Fitting a nanobody to a bacterial activator of benzoate metabolism

This site posed a problem of mixed chemistry. On the target, a bacterial transcriptional activator of benzoate metabolism, the nonpolar helical residues L44, I47, A48 and L51 lay among the charged R9, D45 and R52, beside a loop running from G11 to S13. A binder had to cover the greasy patch without stranding polar groups. All structures and outcomes here came from a prediction model, and real binding may differ.

Target sequence: MNISEFATRSGVSADTLRYYEKIGVLRQTARNASGHRVFDSRDLDWIAFVLRLKATAMPLADIRRYAELRAQGESTFGERRQMLETHVRYLEERIARDRDHLRNLHAKIAFYAQNDPA

Starting nanobody: QVQLQQSGGGLVQAGGSLRLSCAASGRLSDLFVVGWFRQAPGKEREFVGGINGIIGRTTYADSVRGRFTISRDDAKATVYLQMNSLKPEDTAVYYCATRLLPPADGLKPSEEIWGQGTQVTVSS

Folding the sequences together gives this model.
Amino acid sequence: MNISEFATRSGVSADTLRYYEKIGVLRQTARNASGHRVFDSRDLDWIAFVLRLKATAMPLADIRRYAELRAQGESTFGERRQMLETHVRYLEERIARDRDHLRNLHAKIAFYAQNDPA
Amino acid sequence: QVQLQQSGGGLVQAGGSLRLSCAASGRLSDLFVVGWFRQAPGKEREFVGGINGIIGRTTYADSVRGRFTISRDDAKATVYLQMNSLKPEDTAVYYCATRLLPPADGLKPSEEIWGQGTQVTVSS
């Protein structure tokens, strides 16, 4: 599929996809006989994973490093696992902090409910 | 296995509205893009619009932009297609489809899943 079809199928803008290629997150895009970028279902799977990492606030530099390791093949499985384990610990701590924030918001809501002049 | 169950549709006069539903048997967070497609008699199936389940971005074909709206309800595991200002050329069988997300760096390709189709007929 071309970049326009890939943007449609992935829900990611073509500008974002070009940026990801520029910075090495989308590594090595094949081209057809006319010189146009060609994408397949493996590219869809990869971009979905990238979006999951971004949604959980993995720094862009770490996503680029992950992409670099992925391009080296199975020899880097251990390094990639360690990167994800580190990210899981970060995400667990963020969830704990967000639960504390939620508790404080509930307390504020309860205060307004108790003290509403209406 | 994830399945997509469609509902809604039917006959409506031009200018009217319909809402289609696409209910997943699993969580929407396990799906990538949920897309709507349509196929009129004797025509190729065409993309109508979609929603990226990870980032929430919606995309629409030019022919429906401004008239159709896609939304989701995570609690009901359902994606909706709200169709307004319907025209006779919107008459088609509408399908929802998605990709089930594989494990990260997995050797398995993602799995494409289609709903059963829903007839929409817009009379002039």
């Amino acid at each position: 599929m071309n970049i326009s079809e890939f943007a449609t199928r992935s829900g990611v803008s073509a500008d974002t996809l070009r940026y990801y290629e520029k910075i090495g997150v989308l590594r090595q895009t094949a081209r057809n006989a006319s010189g146009h970028r060609v994408f397949d279902s493996r590219d869809l799977d990869w971009i979905a994973f990238v979006l999951r990492l971004k949604a959980t606030a993995m720094p862009l530099a770490d996503i680029r490093r992950y992409a670099e390791l992925r391009a080296q093949g199975e020899s880097t499985f251990g390094e990639r696992r360690q990167m994800l384990e580190t990210h899981v610990r970060y995400l667990e701590e963020r969830i704990a902090r967000d639960r504390d924030h939620l508790r404080n918001l509930h307390a504020k809501i309860a205060f307004y409910a108790q003290n509403d002049p209406a | 296995q994830v399945q997509l169950q469609q509902s809604g549709g039917g006959l409506v006069q031009a200018g009217g509205s319909l809402r289609l539903s696409c209910a997943a048997s699993g969580r929407l967070s396990d799906l990538f893009v949920v897309g709507w497609f349509r196929q009129a008699p004797g025509k190729e199936r065409e993309f109508v619009g979609g929603i990226n389940g990870i980032i929430g971005r919606t995309t629409y074909a030019d022919s429906v932009r401004g008239r159709f709206t896609i939304s989701r309800d995570d609690a009901k595991a359902t994606v909706y297609l709200q169709m307004n200002s319907l025209k006779p050329e919107d008459t088609a069988v509408y399908y929802c489809a998605t990709r089930l997300l594989p494990p990260a760096d997995g050797l398995k390709p993602s799995e494409e899943i289609w709903g059963q189709g829903t007839q929409v007929t817009v009379s002039s």

Residues are numbered sequentially along each chain, without an antibody numbering scheme. Changes always refer to the nanobody, and each mutant was compared with the working design, the best so far.

The first mutant combined N52R in CDR2 with R99S, L101P and P109G in CDR3, and the predicted effect was strongly negative. Binder N52 had hydrogen-bonded to the backbone of target S10, while R99 and L101 lay against target L44 and R52. No reliable pose emerged. A long arginine may not fit where a short amide reached the backbone, though any of the changes could have contributed.

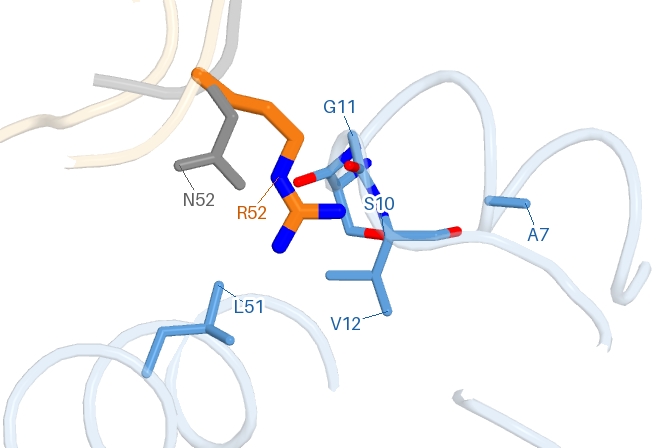
N52R is overlaid on the earlier pose near target S10 and G11, with the old side chain gray, the new one orange and the target blue. Throughout, dashed lines are the polar contacts of just the one model drawn; the discussion ignores those that don't recur across predictions.

With S29N, N52K, R57K and A104R, the nanobody was predicted to bind much worse and could not be placed with confidence. Binder S29 and A104 had only grazed the target, but N52 and R57 had hydrogen-bonded to its backbone at S10 and G11. Lysine lacks both the amide and the guanidinium geometry, so it plausibly replaced neither.

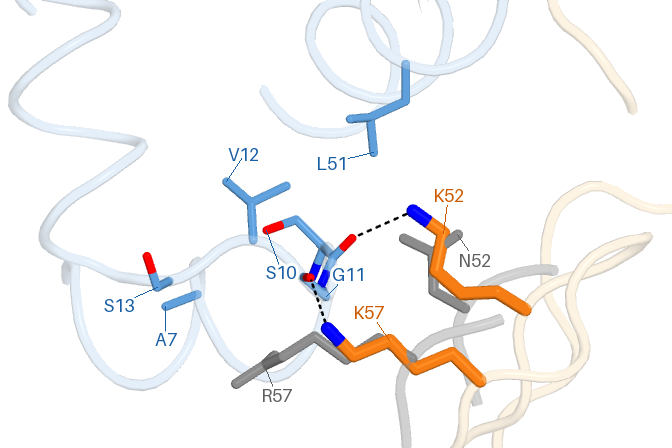
N52K and R57K are shown near target S10, G11 and S13.

I55L, R57L, L101V and D105E also had a large negative predicted effect, leaving no dependable pose. Three of these changes look conservative, but they reshaped contacts with target L51 and R52 and lengthened the side chain that formed salt bridges with target R70 and R80. Leucine at 57, meanwhile, had no side-chain donor for the target's G11 backbone.

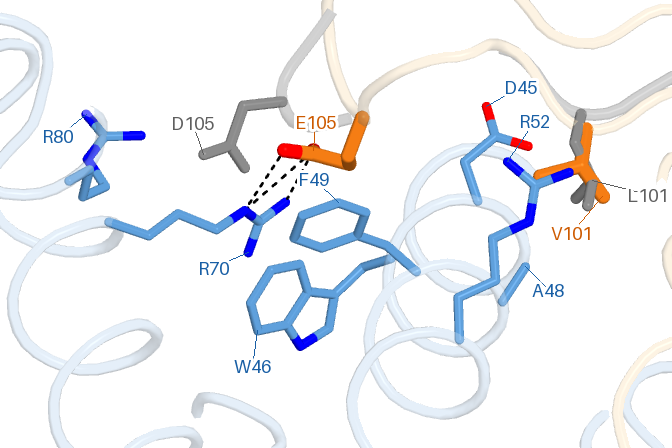
D105E and L101V are shown with target R52, R70 and R80.

The CDR3 pair P103N and E112Y was predicted to bind worse. Position 103 made no steady contact before or after, while 112 traded a salt bridge with target R9 for a hydrogen bond. Despite new polar contacts elsewhere, binder F32 lost touch with target L51. Those gains may not have repaid the lost charge pairing and packing.

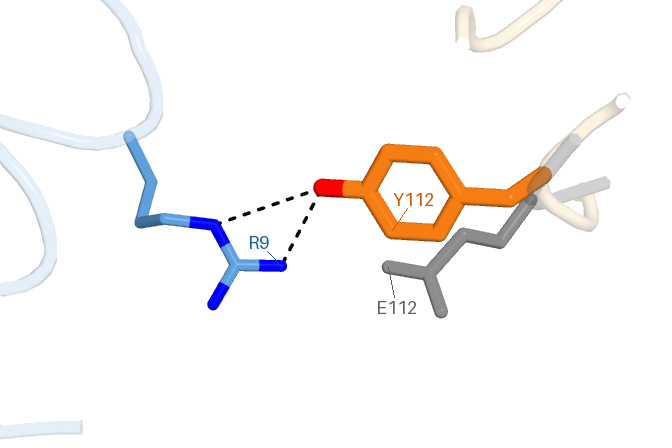
E112Y is shown beside target R9.

For T59I and D105P, the predicted effect was positive, and this mutant became the working design. In CDR2, threonine had merely brushed target G11, whereas isoleucine rested against both T8 and G11. Proline at 105 gave up the aspartate's bonds to target Y66, R70 and R80 and settled on target F49. Binder S29 and V33 also gained contacts with target R52 and R9. Added nonpolar contact or a stiffer CDR3 may have helped, and those salt bridges were evidently dispensable in this pairing.

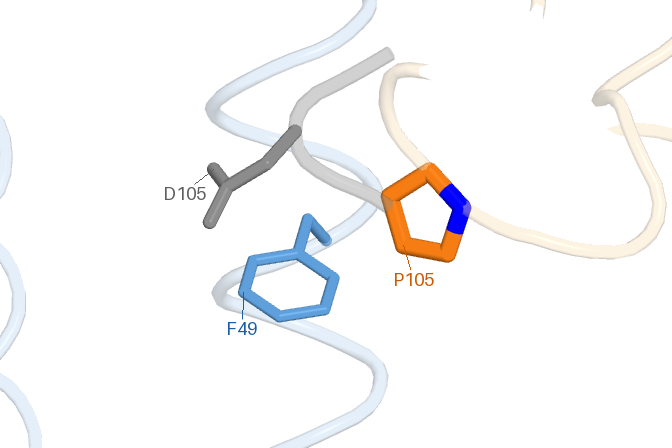
D105P is shown by target F49, with the old binder overlaid on the new pose.

When P103N and E112Y were made on this new background, the predicted effect was strongly negative, and no convincing pose remained. Binder P103 still had no steady contact to lose, so removing the salt bridge between E112 and target R9 was the more visible cost, although freeing the loop from a proline could also have mattered.

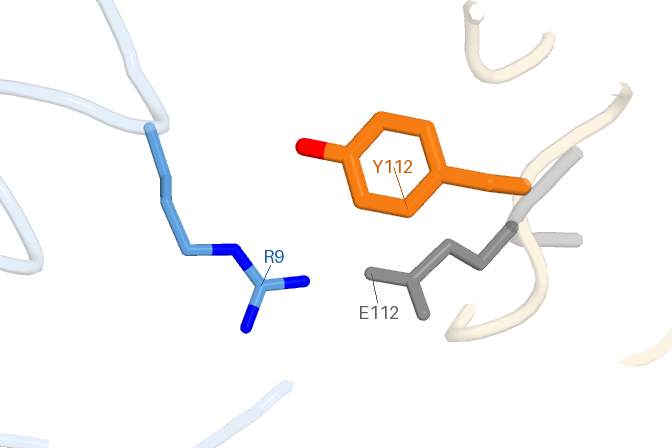
E112Y is drawn with target R9.

A mutant carrying I54V and R99K was predicted to bind far worse. In CDR2, the shorter valine still met target L51 and R52 but no longer reached A48. Lysine at 99 kept the contact with target L44, and binder S110 lost its backbone hydrogen bond to target D45. A gap over the nonpolar patch may have contributed, but these modest differences did not fully explain so large a drop.

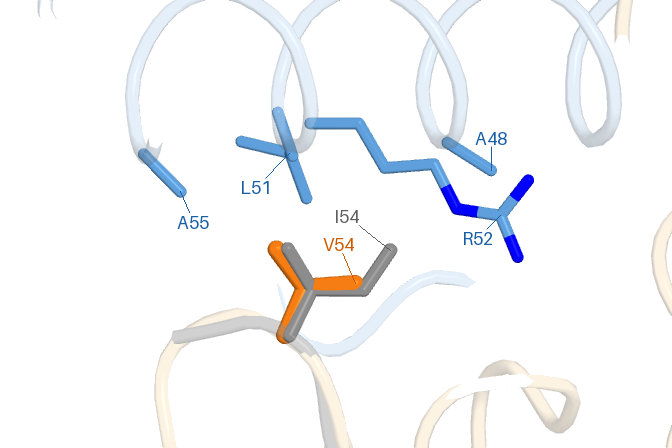
I54V is shown against target A48, L51 and R52.

R57N, I59Y, R99Q and P105I together had a negative predicted effect. Binder N57 kept the hydrogen bond to target G11 but lost arginine's packing on G11 and S13, while Y59 added bonds to the target's T8 and G11 backbone. Q99 only skimmed target L44, I105 left target F49, and binder F32 and L101 lost contact with target L44 and A48. Extra hydrogen bonds apparently could not offset the looser packing.

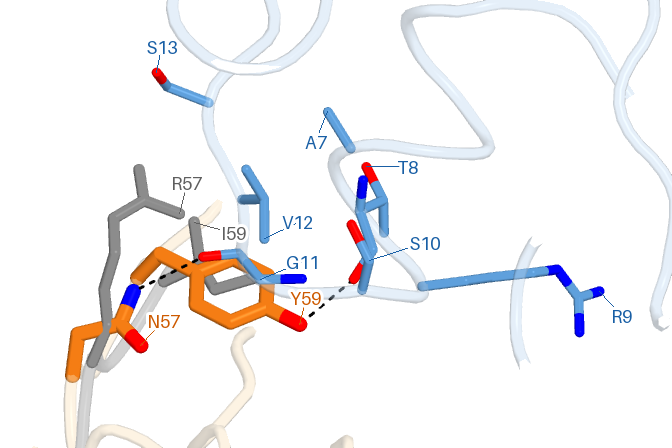
I59Y and R57N are shown along target T8 to S13.

Changing F32Y and P105W gave a nanobody predicted to bind much worse, with no trustworthy pose. In CDR1, F32 had nestled among target S10, L44, I47, A48 and L51, where an added hydroxyl might be buried without a partner. Tryptophan was also far bulkier than the proline beside target F49, so either change could have been responsible.

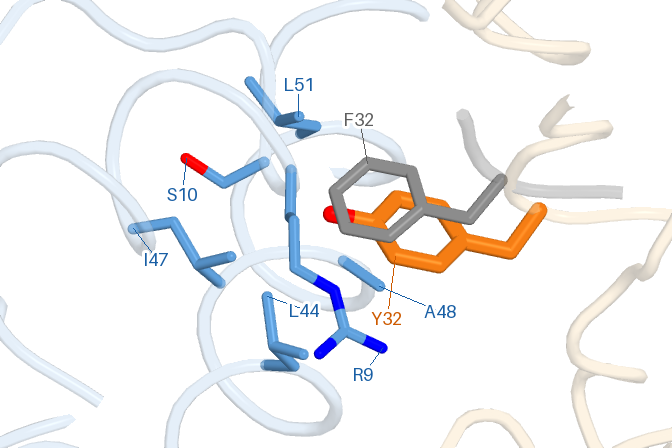
F32Y is shown among target S10, L44, I47, A48 and L51.

The mutant with G53L, I59T, P102N and P103N was predicted to bind better and became the working design. In CDR3, P102 had scarcely reached target R52 and P103 had made no steady contact. Now N102 lay against target D45 and hydrogen-bonded to it, while N103 bonded to target R52. Neutral amides can donate to a carboxylate or accept from an arginine, which probably suited this charged edge. Binder L53 and the restored T59 made no steady contacts, and binder N52 gained contact with target G11. The improvement came despite some losses, including F32's contact with target L51, and no single change could claim it.

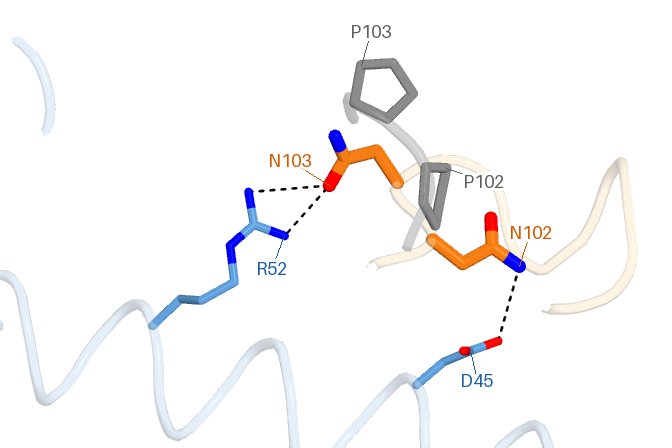
P102N and P103N are shown with target D45 and R52.

The predicted effect of N52D and S110E was strongly negative, and the pose became uncertain. Binder N52 had hydrogen-bonded to the target's S10 backbone, and S110 in CDR3 to target D45. Aspartate keeps asparagine's shape but cannot donate a hydrogen bond, and glutamate would probably be repelled by D45.

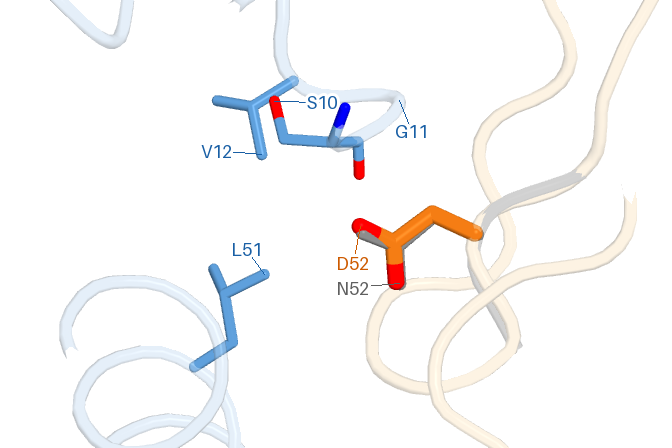
N52D is overlaid on the earlier pose near target S10 and G11.

N52T, I55V, L101K and S110P yielded a mutant predicted to bind far worse, again without a credible pose. The shorter threonine and valine may have fallen short of target S10 and L51. Lysine put a positive charge where leucine had touched target R52, and proline could donate no hydrogen bond to target D45.

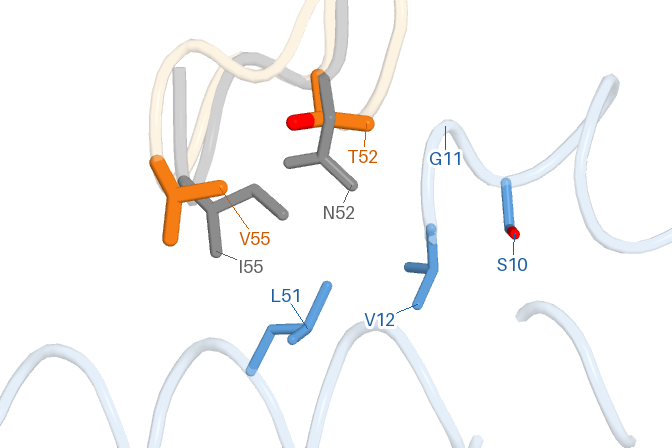
N52T and I55V are overlaid on the earlier pose near target S10 and L51.

For F32L, V33Y, N52Q and I54D, the predicted effect was large and negative, and the model found no settled placement. Binder F32 and I54 had covered the nonpolar patch around target A48, while V33 and N52 had met target S10. Shrinking one nonpolar side chain and charging the other probably spoiled that cover. Glutamine kept the amide at 52, but with a longer reach.

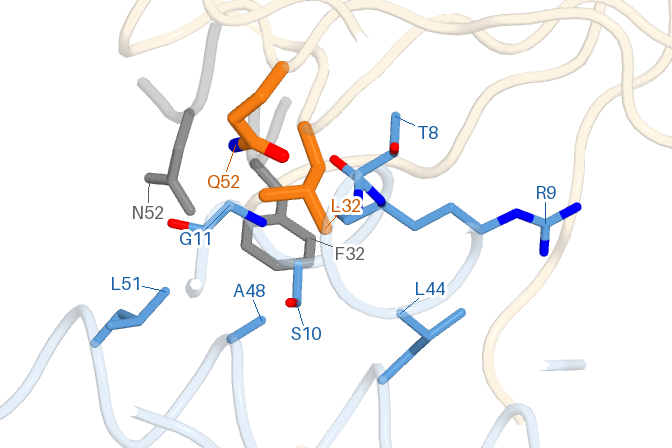
N52Q and F32L are shown near target S10, L44 and A48.

With I55P and S110N, the nanobody was predicted to bind much worse and had no reliable pose. Proline replaced the isoleucine lying against target L51 and may have distorted CDR2. Asparagine could in principle bond to target D45 as serine had, but perhaps needed more room.

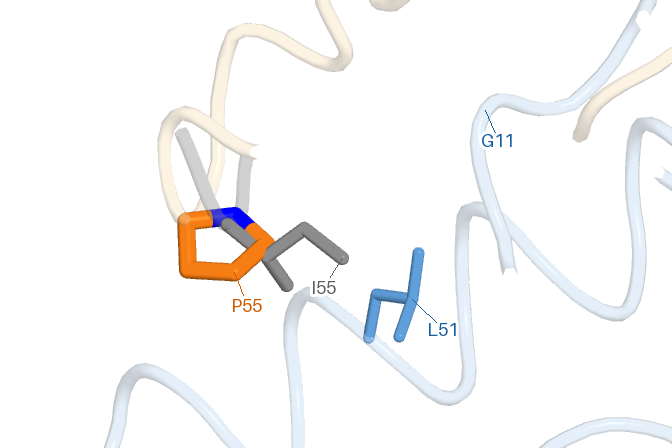
I55P is overlaid on the earlier pose near target G11 and L51.

V33A, R99W, N103P and P105D had a strongly negative predicted effect, with no clear pose. The changes trimmed a contact with target S10, added bulk beside target L44 and removed the amide bonded to target R52. Aspartate at 105 had been tolerated at the start, but P105 now lay against target D45, where an acid might be repelled.

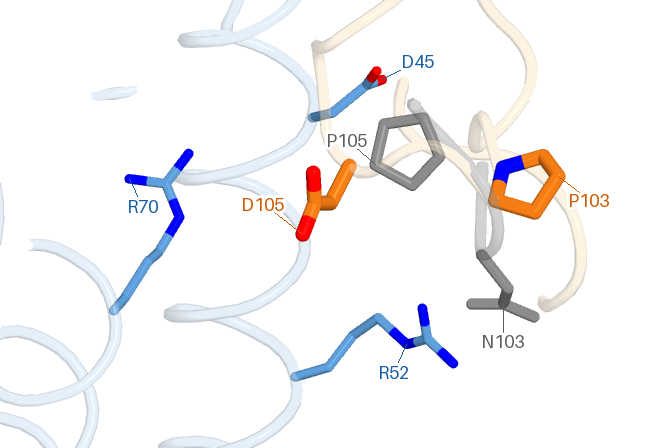
P105D and N103P are overlaid on the earlier pose near target D45 and R52.

The combination of V33Y, R57T, R99V and N102H was predicted to bind far worse. Binder Y33 spread over target R9 to G11 and bonded to the T8 backbone, while T57 kept its bond to target G11 but lost the packing there and at S13. V99 and H102 barely reached target L44 and D45. Binder F32, I55 and L101 lost contact with target L44, L51 and R52, suggesting that gains near the loop came at the helix's expense.

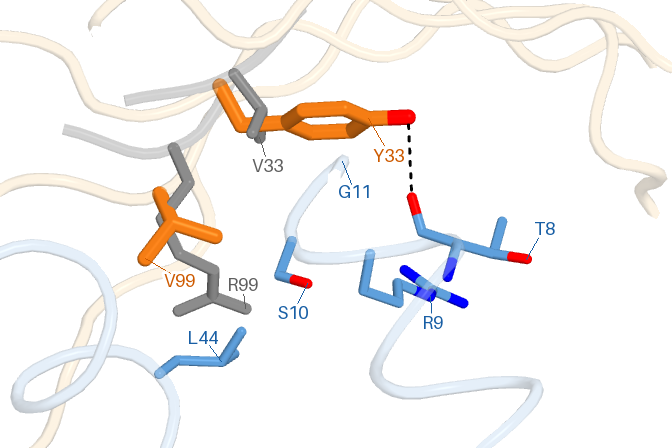
V33Y and R99V are shown near target T8 to G11 and L44.

The best design overall was the tenth mutant, which differed from the start by G53L, P102N, P103N and D105P. It was predicted to bind far better than the starting nanobody, though its modelled interface was only moderately confident.

Final nanobody: QVQLQQSGGGLVQAGGSLRLSCAASGRLSDLFVVGWFRQAPGKEREFVGGINLIIGRTTYADSVRGRFTISRDDAKATVYLQMNSLKPEDTAVYYCATRLLNNAPGLKPSEEIWGQGTQVTVSS

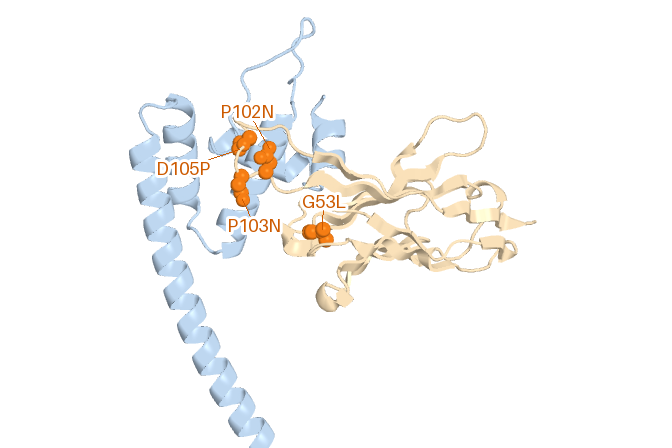
The final complex is shown with the target pale blue, the binder pale orange and the changed side chains as orange spheres.

For this target, the predictions favored nonpolar cover of L44, I47, A48 and L51, supplied by binder F32, I54 and I55, with L101 against target R52. Along target T8 to S13, they favored packing from binder V33 and framework F47, plus backbone hydrogen bonds from the short amide of N52 and the long side chain of R57. At target D45 and R52, they favored neutral polar partners, binder N102, N103 and S110, with proline at 105. Binder R99 lay against target L44, and every mutant replacing it fared worse despite its nearness to the like-charged target R9.

The predictions disfavored smaller or more polar residues over the nonpolar patch, acids near target D45, replacements for binder N52, and hydrogen bonds gained at the cost of helix packing. Because every mutant carried several changes, these preferences remain inferences from combinations.